Biochemist: What are the sequences' prospects as a pair? The target is a bacterial plasmid stabilization system protein: MSSSKFEIKVDPKASRDIKKLQYANPTVTKRIVKLIDSLSFNPYSGKHLKGKKQGCYSLRSGDYRIIYEVHSPQKVVHIIRIGHRKDIYR

The binder is a nanobody, numbered sequentially along its chain: QVKLEESGGGLVQAGGSLRLSCAASGRTILLPYMGWFRQTPGKERELVAAISYAGINIHYADSVKGRFTISRDNAKSTVYLQMNSLKPEDTAVYYCAAREFGESDLYWGPGTQVTVSS

Predicted complex (target, then binder):
């Protein structure tokens, strides 16, 4: 029984982000998908985003970032955006 | 489009083993989830096993836990189902299934028959 595992949900914006990245840079995308997979067991591994609403995090893969929320009562990690660090915080 | 093709089905005695394979092909393939469903006549397809891209998230139906093992080889874009201690109740058409990010619909293979004789 995997009661400690978080479910990964992907926002439509993040889905579009990952599809564009897969086309442009498949190698980076493979690393990002592995990191997203790991969030189910380690949801707090990213950097907490100061000045954002509670439970918002950023996980790094080279120059790329995964922006996500952790919803602890529901055991859900909600992937919000995926992109290059220069573009993703705007 | 993504194309899924199963192989490894057949006839086996109860207690025996089979290994199913499912190869994905098509344009750029990044399948965050792949899995196996099965269907007997007159019933809906049921999930048998699923595995995430890195293999960290694995699910099995209760009826197959301890007997079936799912794995994947991302370099070959292939998912496997090792079926041990087979029972007549495991007789079904086994379908490979996969989903891309952002897709609500599953891609399906054509299915492979597994028949377990008593």
């Amino acid at each position: 029984m995997s009661s400690s595992k978080f479910e990964i949900k992907v926002d439509p914006k993040a889905s579009r982000d990952i599809k564009k990245l897969q086309y442009a840079n498949p190698t980076v995308t493979k690393r990002i998908v592995k990191l997203i997979d790991s969030l189910s067991f380690n949801p707090y591994s990213g950097k907490h985003l100061k000045g954002k609403k509670q439970g918002c995090y950023s996980l790094r893969s080279g120059d790329y970032r995964i922006i996500y929320e952790v919803h602890s009562p529901q055991k859900v990690v909600h992937i919000i955006r995926i992109g290059h660090r220069k573009d993703i915080y705007r | 489009q993504v194309k899924l093709e199963e192989s490894g089905g057949g006839l086996v005695q109860a207690g025996g083993s089979l290994r199913l394979s499912c190869a994905a092909s098509g344009r750029t393939i990044l399948l965050p989830y792949m899995g196996w469903f099965r269907q007997t006549p007159g019933k809906e397809r049921e999930l048998v096993a699923a595995i995430s891209y890195a293999g960290i998230n694995i699910h099995y139906a209760d009826s197959v836990k301890g007997r079936f093992t799912i794995s994947r080889d991302n370099a070959k874009s292939t998912v496997y189902l090792q079926m041990n201690s087979l029972k007549p109740e495991d007789t079904a058409v086994y379908y490979c299934a996969a989903r891309e990010f952002g897709e609500s619909d599953l891609y399906w293979g054509p299915g492979t028959q597994v028949t377990v004789s008593s």

Structural biologist: Every structure and outcome here is computed, not measured. The site is mostly helical. The binder's CDR2 loop gathers around target Asp37, and CDR1 lies against target Gln22. In CDR3, Phe101 meets the target's hydrophobic Val10, Ile18 and Val33, while Glu103 forms a salt bridge with target Lys19.

Biochemist: The first round mutates binder Ala54 to Thr. What happens to binding?

Structural biologist: Predicted binding increases, so Thr54 is carried forward. Like alanine, this CDR2 threonine rests against target Lys34 and Asp37, with a backbone hydrogen bond to Asp37. Its hydroxyl adds another bond to that aspartate, which probably explains the gain.

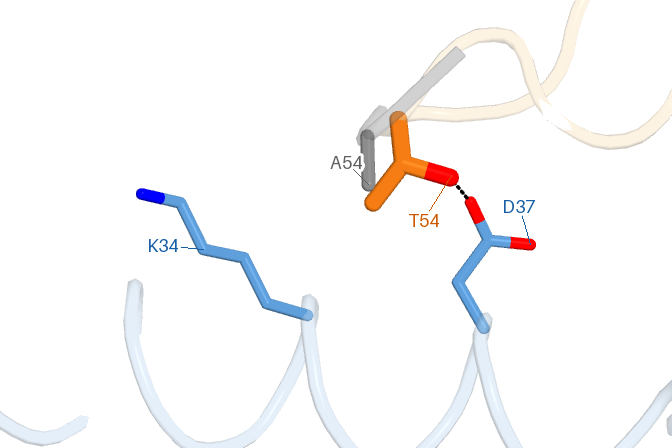
Ala54 to Thr, with the old side chain gray, the new one orange, and target Lys34 and Asp37 blue. These views use one predicted model apiece and draw its polar contacts as dashes; the text counts only contacts that most of the models share.

Biochemist: Is the interaction reinforced by Leu30 to Asn, Ser52 to Lys, Tyr53 to Arg and Phe101 to Trp together?

Structural biologist: No, it is predicted to be badly undermined, with no reliable pose. Binder Leu30, Tyr53 and Phe101 all cover target Val33, and Ser52 hydrogen bonds to target Asp37. Polar or bulkier replacements could spoil both patches, but no single mutation can be blamed.

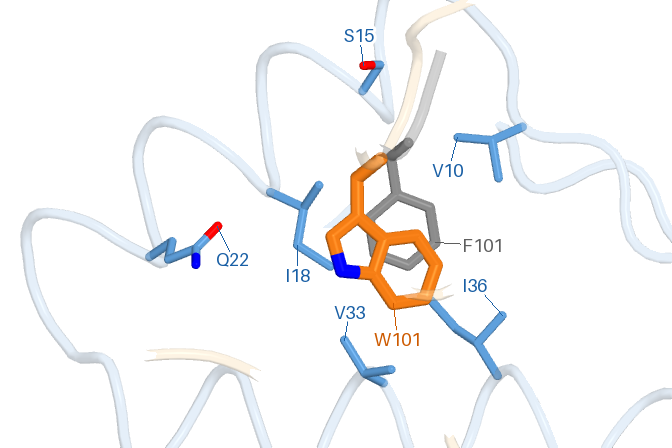
Phe101 to Trp, overlaid on the earlier pose near target Val10, Ile18, Val33 and Ile36.

Biochemist: With Ile29 to Leu, Pro32 to Phe, Glu100 to Leu and Asp105 to Ser, is binding tighter or looser than in the best design so far?

Structural biologist: Tighter, as modelled, and all four are kept. In CDR1, Ile29 only grazes target Gln22, whereas leucine nestles against target Gln22, Pro26, Thr29 and Lys30. Phe32 reaches target Val33 and Asp37, where proline has no lasting contact. In CDR3, Leu100 gives up a salt bridge to target Lys19, and position 105 stays out of contact. The added CDR1 packing plausibly outweighs that loss, though no mutation is tested alone.

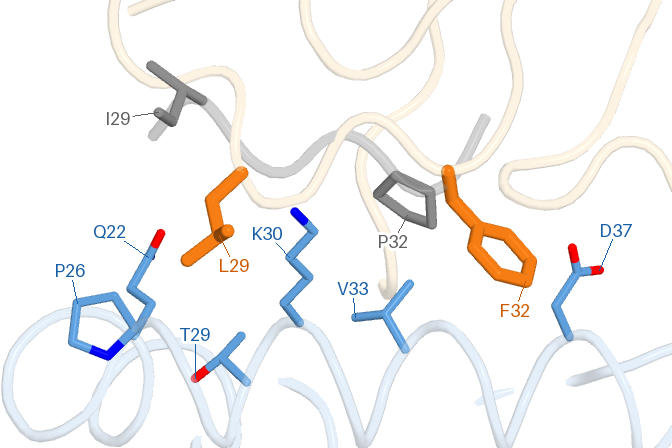
Ile29 to Leu and Pro32 to Phe, with target Gln22, Pro26, Thr29, Lys30, Val33 and Asp37.

Biochemist: If we change Thr54 to Glu, do we lose affinity?

Structural biologist: Yes, predicted affinity falls steeply. Glutamate retains the backbone bond to target Asp37 but loses threonine's side-chain bond and packing there. It also brings a negative charge near that aspartate, so repulsion is likely.

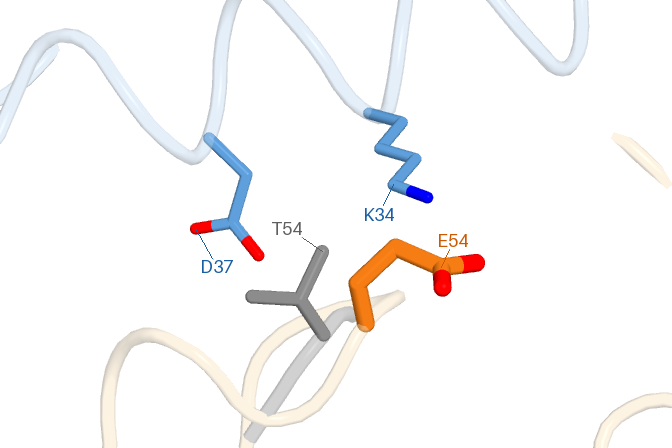
Thr54 to Glu, beside target Lys34 and Asp37.

Biochemist: How do Arg27 to Val, Phe32 to His, Tyr53 to Lys and Phe101 to Ile affect the bound state?

Structural biologist: It is strongly destabilised in the prediction, and the binder's placement becomes uncertain. Binder Arg27 normally leans on target Tyr23, while the three aromatic residues cover a surface including target Val10, Val33 and Ile36. Disturbing so much packing together may be the cause.

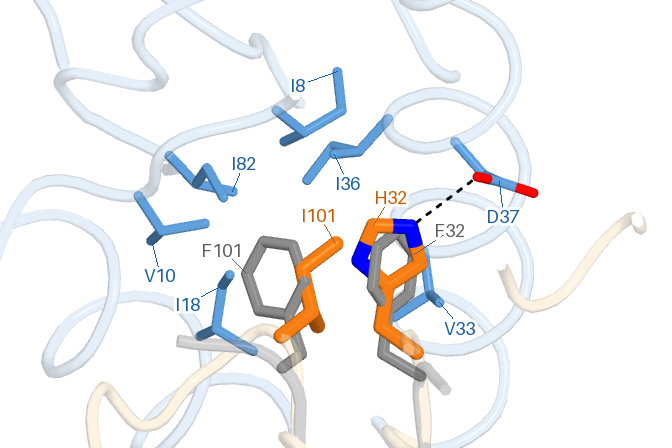
Phe101 to Ile and Phe32 to His, with target Val10, Ile18, Val33, Ile36 and Asp37.

Biochemist: Is combining Ser52 to Pro, Tyr53 to Lys, Thr54 to Ala and Gly102 to Gln a gain or a loss?

Structural biologist: A large predicted loss, without a trustworthy pose. The binder's Ser52 and Thr54 hydroxyls, both bonded to target Asp37, disappear. Glutamine might also disturb the backbone bond between binder Gly102 and target Ser15, but these effects cannot be separated.

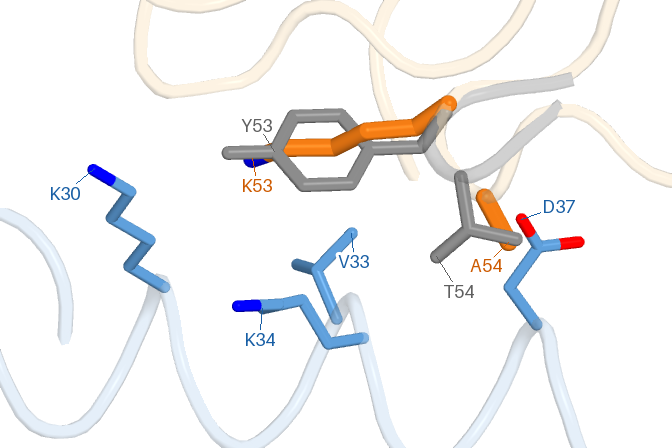
Tyr53 to Lys and Thr54 to Ala, overlaid on the earlier pose near target Val33, Lys34 and Asp37.

Biochemist: What happens to binding with Gly55 to Tyr alone?

Structural biologist: Computed binding decreases sharply, and no convincing complex forms. This CDR2 glycine only brushes target Asp37, so contacts don't explain it. Perhaps the loop needs a backbone shape that glycine adopts most easily.

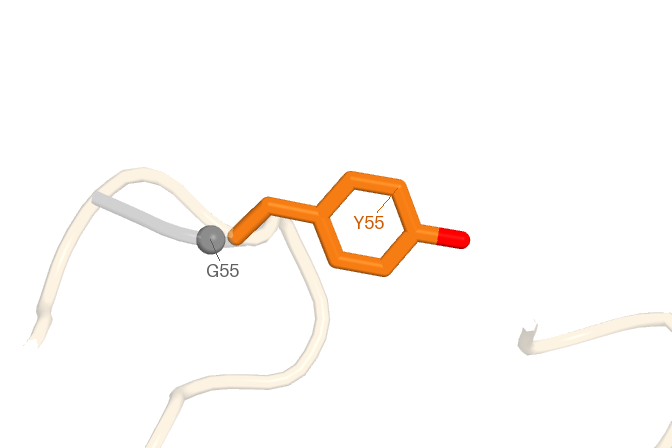
Gly55 to Tyr, with no target residue near enough to draw.

Biochemist: Is Thr54 to His likely to reinforce the interaction?

Structural biologist: No, it is expected to undermine it. Histidine gains a hydrogen bond to the backbone of target Lys30 but gives up threonine's packing and side-chain bond with target Asp37. That appears to be a poor trade.

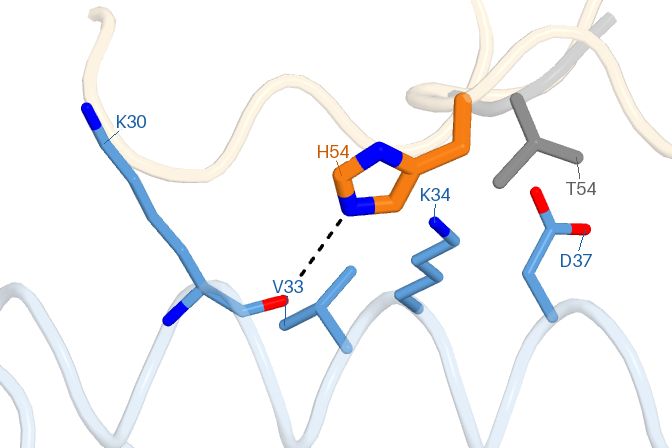
Thr54 to His, with target Lys30, Val33, Lys34 and Asp37.

Biochemist: Does a round of Thr54 to Gly, Ile56 to Leu, Asn57 to Thr and Gly102 to Lys tighten or loosen binding?

Structural biologist: Modelled binding is much looser, with no dependable pose. In the best design so far, Ile56 touches target Asp37 and Phe41, and Asn57 hydrogen bonds to target Asp37 and Ser40. Reshaping both while removing the Thr54 hydroxyl may unravel CDR2's hold, and Lys102 could contribute.

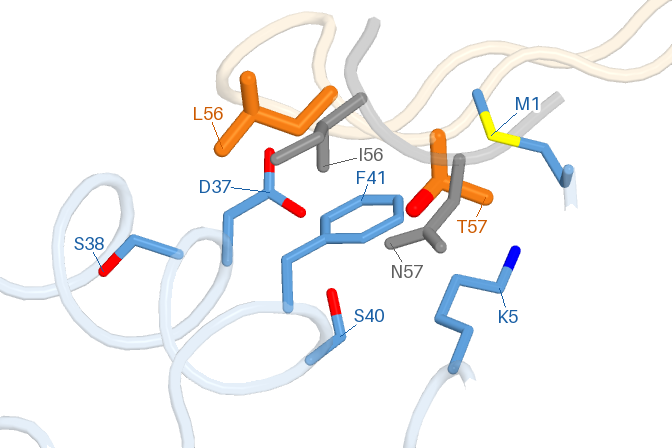
Ile56 to Leu and Asn57 to Thr, with target Lys5, Asp37, Ser40 and Phe41.

Biochemist: Does Thr54 to Tyr cost affinity?

Structural biologist: Yes, predicted affinity falls. Tyrosine lies against target Lys30 and Lys34 and bonds to the Lys30 backbone, but loses all of threonine's contacts with target Asp37. Larger side chains here seem to reach away from the aspartate.

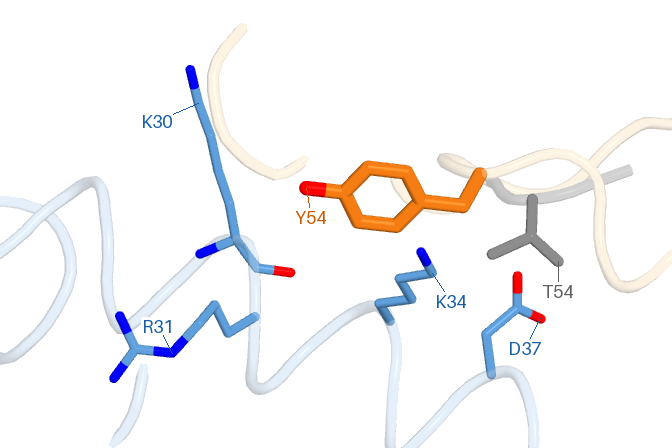
Thr54 to Tyr, with target Lys30, Arg31, Lys34 and Asp37.

Biochemist: What do Leu29 to Asp, Phe32 to Tyr, Thr54 to Ile and Phe101 to Val do to the bound state?

Structural biologist: They greatly destabilise the computed complex, leaving its geometry unclear. Aspartate puts a charge where leucine fits against target Pro26 and Thr29, isoleucine has no hydroxyl for target Asp37, and valine may be too short for the hydrophobic patch. Any of these could matter.

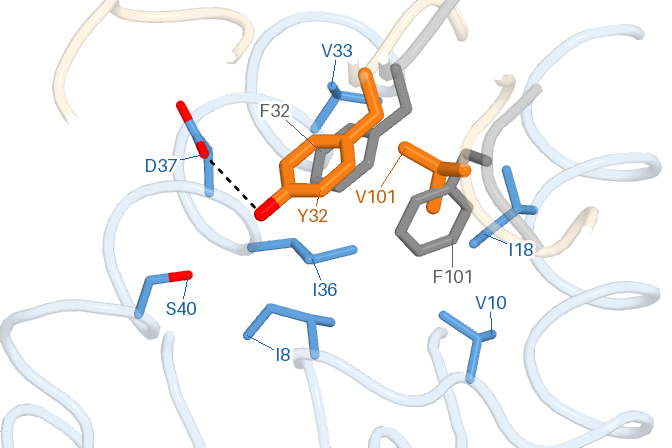
Phe101 to Val and Phe32 to Tyr, with target Val10, Ile18, Val33, Ile36 and Asp37.

Biochemist: Is Phe32 to Ile a gain or a loss?

Structural biologist: A predicted loss. Isoleucine still touches target Val33 but not Asp37, and binder Tyr53 loses its backbone bond to that aspartate. The branched side chain may unsettle the neighbouring CDR2 loop.

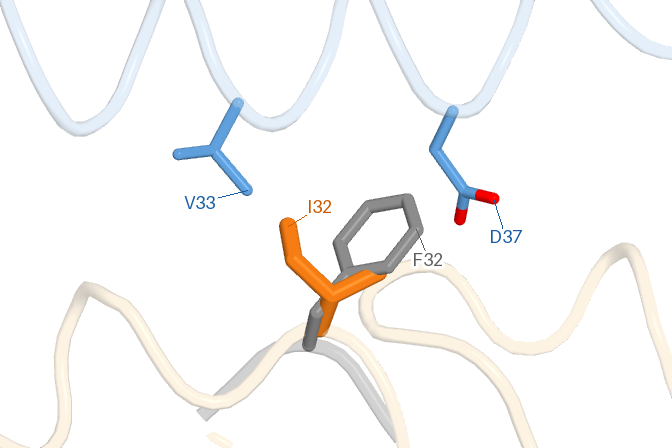
Phe32 to Ile, beside target Val33 and Asp37.

Biochemist: And what happens with Phe32 to Tyr by itself?

Structural biologist: Predicted binding stays about level, so Phe32 remains. Tyrosine has no steady contact with target Val33 or Asp37, but binder Leu30 shifts onto target Thr29, Lys30 and Val33, perhaps compensating. Tyr53's backbone bond also survives, so a ring at 32 may matter more for supporting its neighbours than for its own contacts.

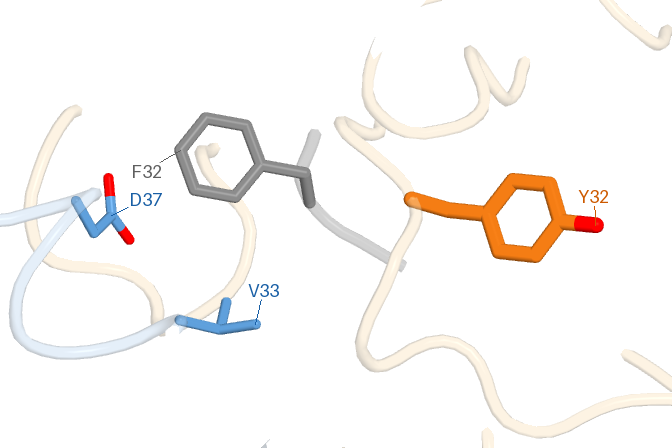
Phe32 to Tyr, with target Val33 and Asp37.

Biochemist: Would Phe32 to Leu, Tyr53 to Lys, Thr54 to Ser and Ile56 to Phe reinforce the interaction?

Structural biologist: No, the prediction is far weaker, with no settled placement. Lysine replaces a ring lying on target Val33 and Lys34, potentially setting like charges together. The ring at 32 also goes, and Phe56 might crowd target Phe41. Their individual shares are unknown.

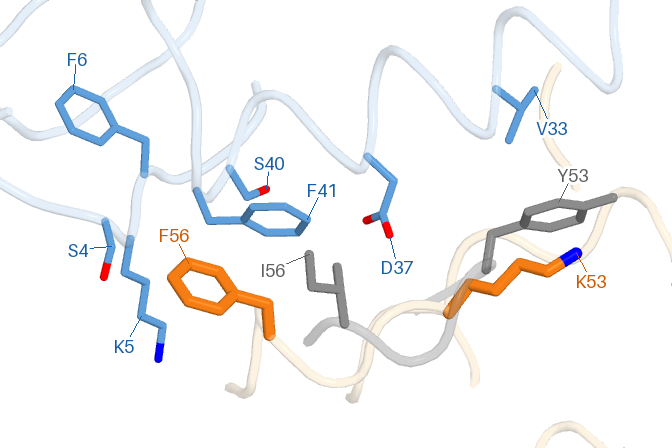
Ile56 to Phe and Tyr53 to Lys, with target Lys5, Val33, Asp37 and Phe41.

Biochemist: Does Phe101 to Tyr bind more tightly or more loosely than the best design so far?

Structural biologist: Far more loosely, as modelled. The ring still meets target Val10, Ile18 and Ile36, though no longer Ile82, and binder Phe32 slips off target Asp37. The likely cost is pushing a polar hydroxyl into hydrophobic surroundings.

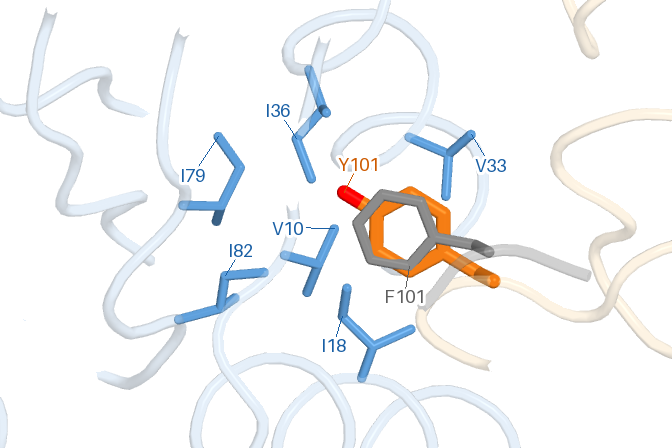
Phe101 to Tyr, with target Val10, Ile18, Ile36 and Ile82.

Biochemist: Do we lose affinity with Thr54 to Val, Ile56 to Met, Asn57 to Ser and Gly102 to Asp?

Structural biologist: Yes, expected affinity drops heavily, and no pose is credible. Valine mimics threonine's shape without the hydroxyl for target Asp37, and serine may fall short of Asn57's partners, target Asp37 and Ser40. The changes beside target Phe41 and Ser15 could add to that.

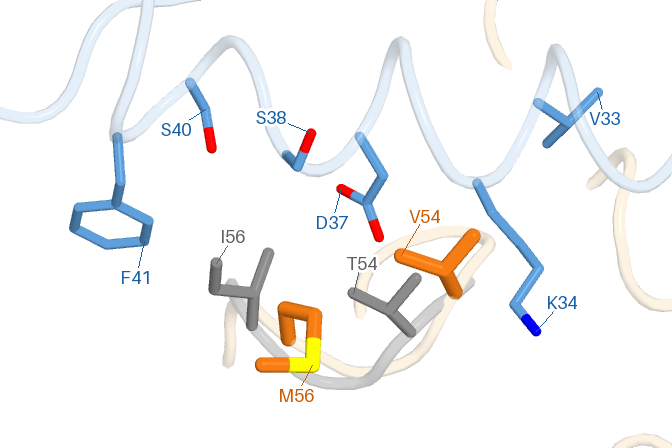
Thr54 to Val and Ile56 to Met, overlaid on the earlier pose near target Lys34, Asp37 and Phe41.

Biochemist: How does Phe101 to Leu affect the bound state?

Structural biologist: It is predicted to be greatly stabilised, and Leu101 is kept. Leucine holds target Val10 and Ile36 while releasing Ile18 and Ile82. Elsewhere, binder Leu30 gains contact with target Lys19, binder Phe32 with target Ile36, and binder Asn57 with target Phe41. A smaller hydrophobic side chain may let the other loops settle closer.

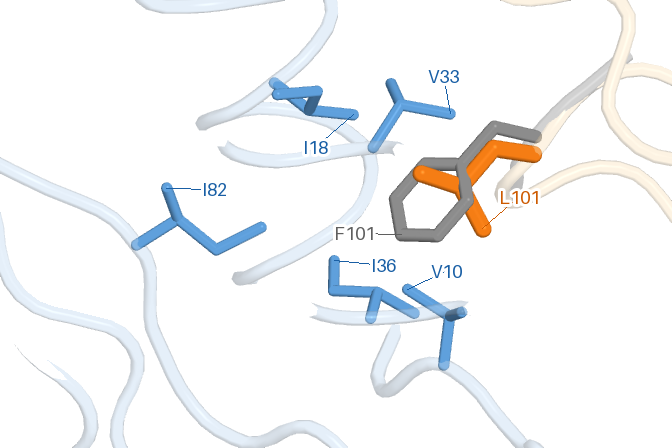
Phe101 to Leu, with target Val10, Ile18, Val33, Ile36 and Ile82.

Biochemist: Which design is best overall?

Structural biologist: The one from that round: QVKLEESGGGLVQAGGSLRLSCAASGRTLLLFYMGWFRQTPGKERELVAAISYTGINIHYADSVKGRFTISRDNAKSTVYLQMNSLKPEDTAVYYCAARLLGESSLYWGPGTQVTVSS

It carries Ile29 to Leu, Pro32 to Phe, Ala54 to Thr, Glu100 to Leu, Phe101 to Leu and Asp105 to Ser. Its predicted binding is far better than the starting design's, with moderate confidence in the interface.

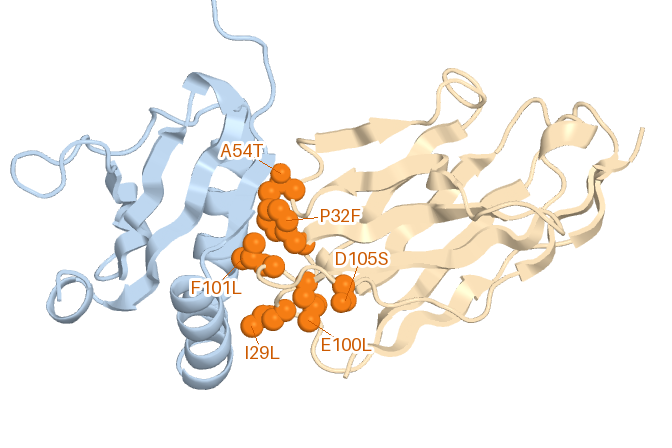
The whole final complex, with the target pale blue, the binder pale orange and the mutated side chains as orange spheres.

Biochemist: So what does this target want from a binder?

Structural biologist: The predictions favor small, neutral hydrogen-bond donors around target Asp37, namely binder Ser52, Thr54 and Asn57, with Tyr53 and Ile56 packing alongside and glycine at 55. They favor leucine at 101 against target Val10 and Ile36, and an aromatic ring at 32. Binder Leu29, Gly102 and Glu103 extend the interface, though their separate value is untested. They disfavor acidic or bulky residues at 54, tyrosine at 55 or 101, isoleucine at 32, and replacing several of Asp37's partners at once.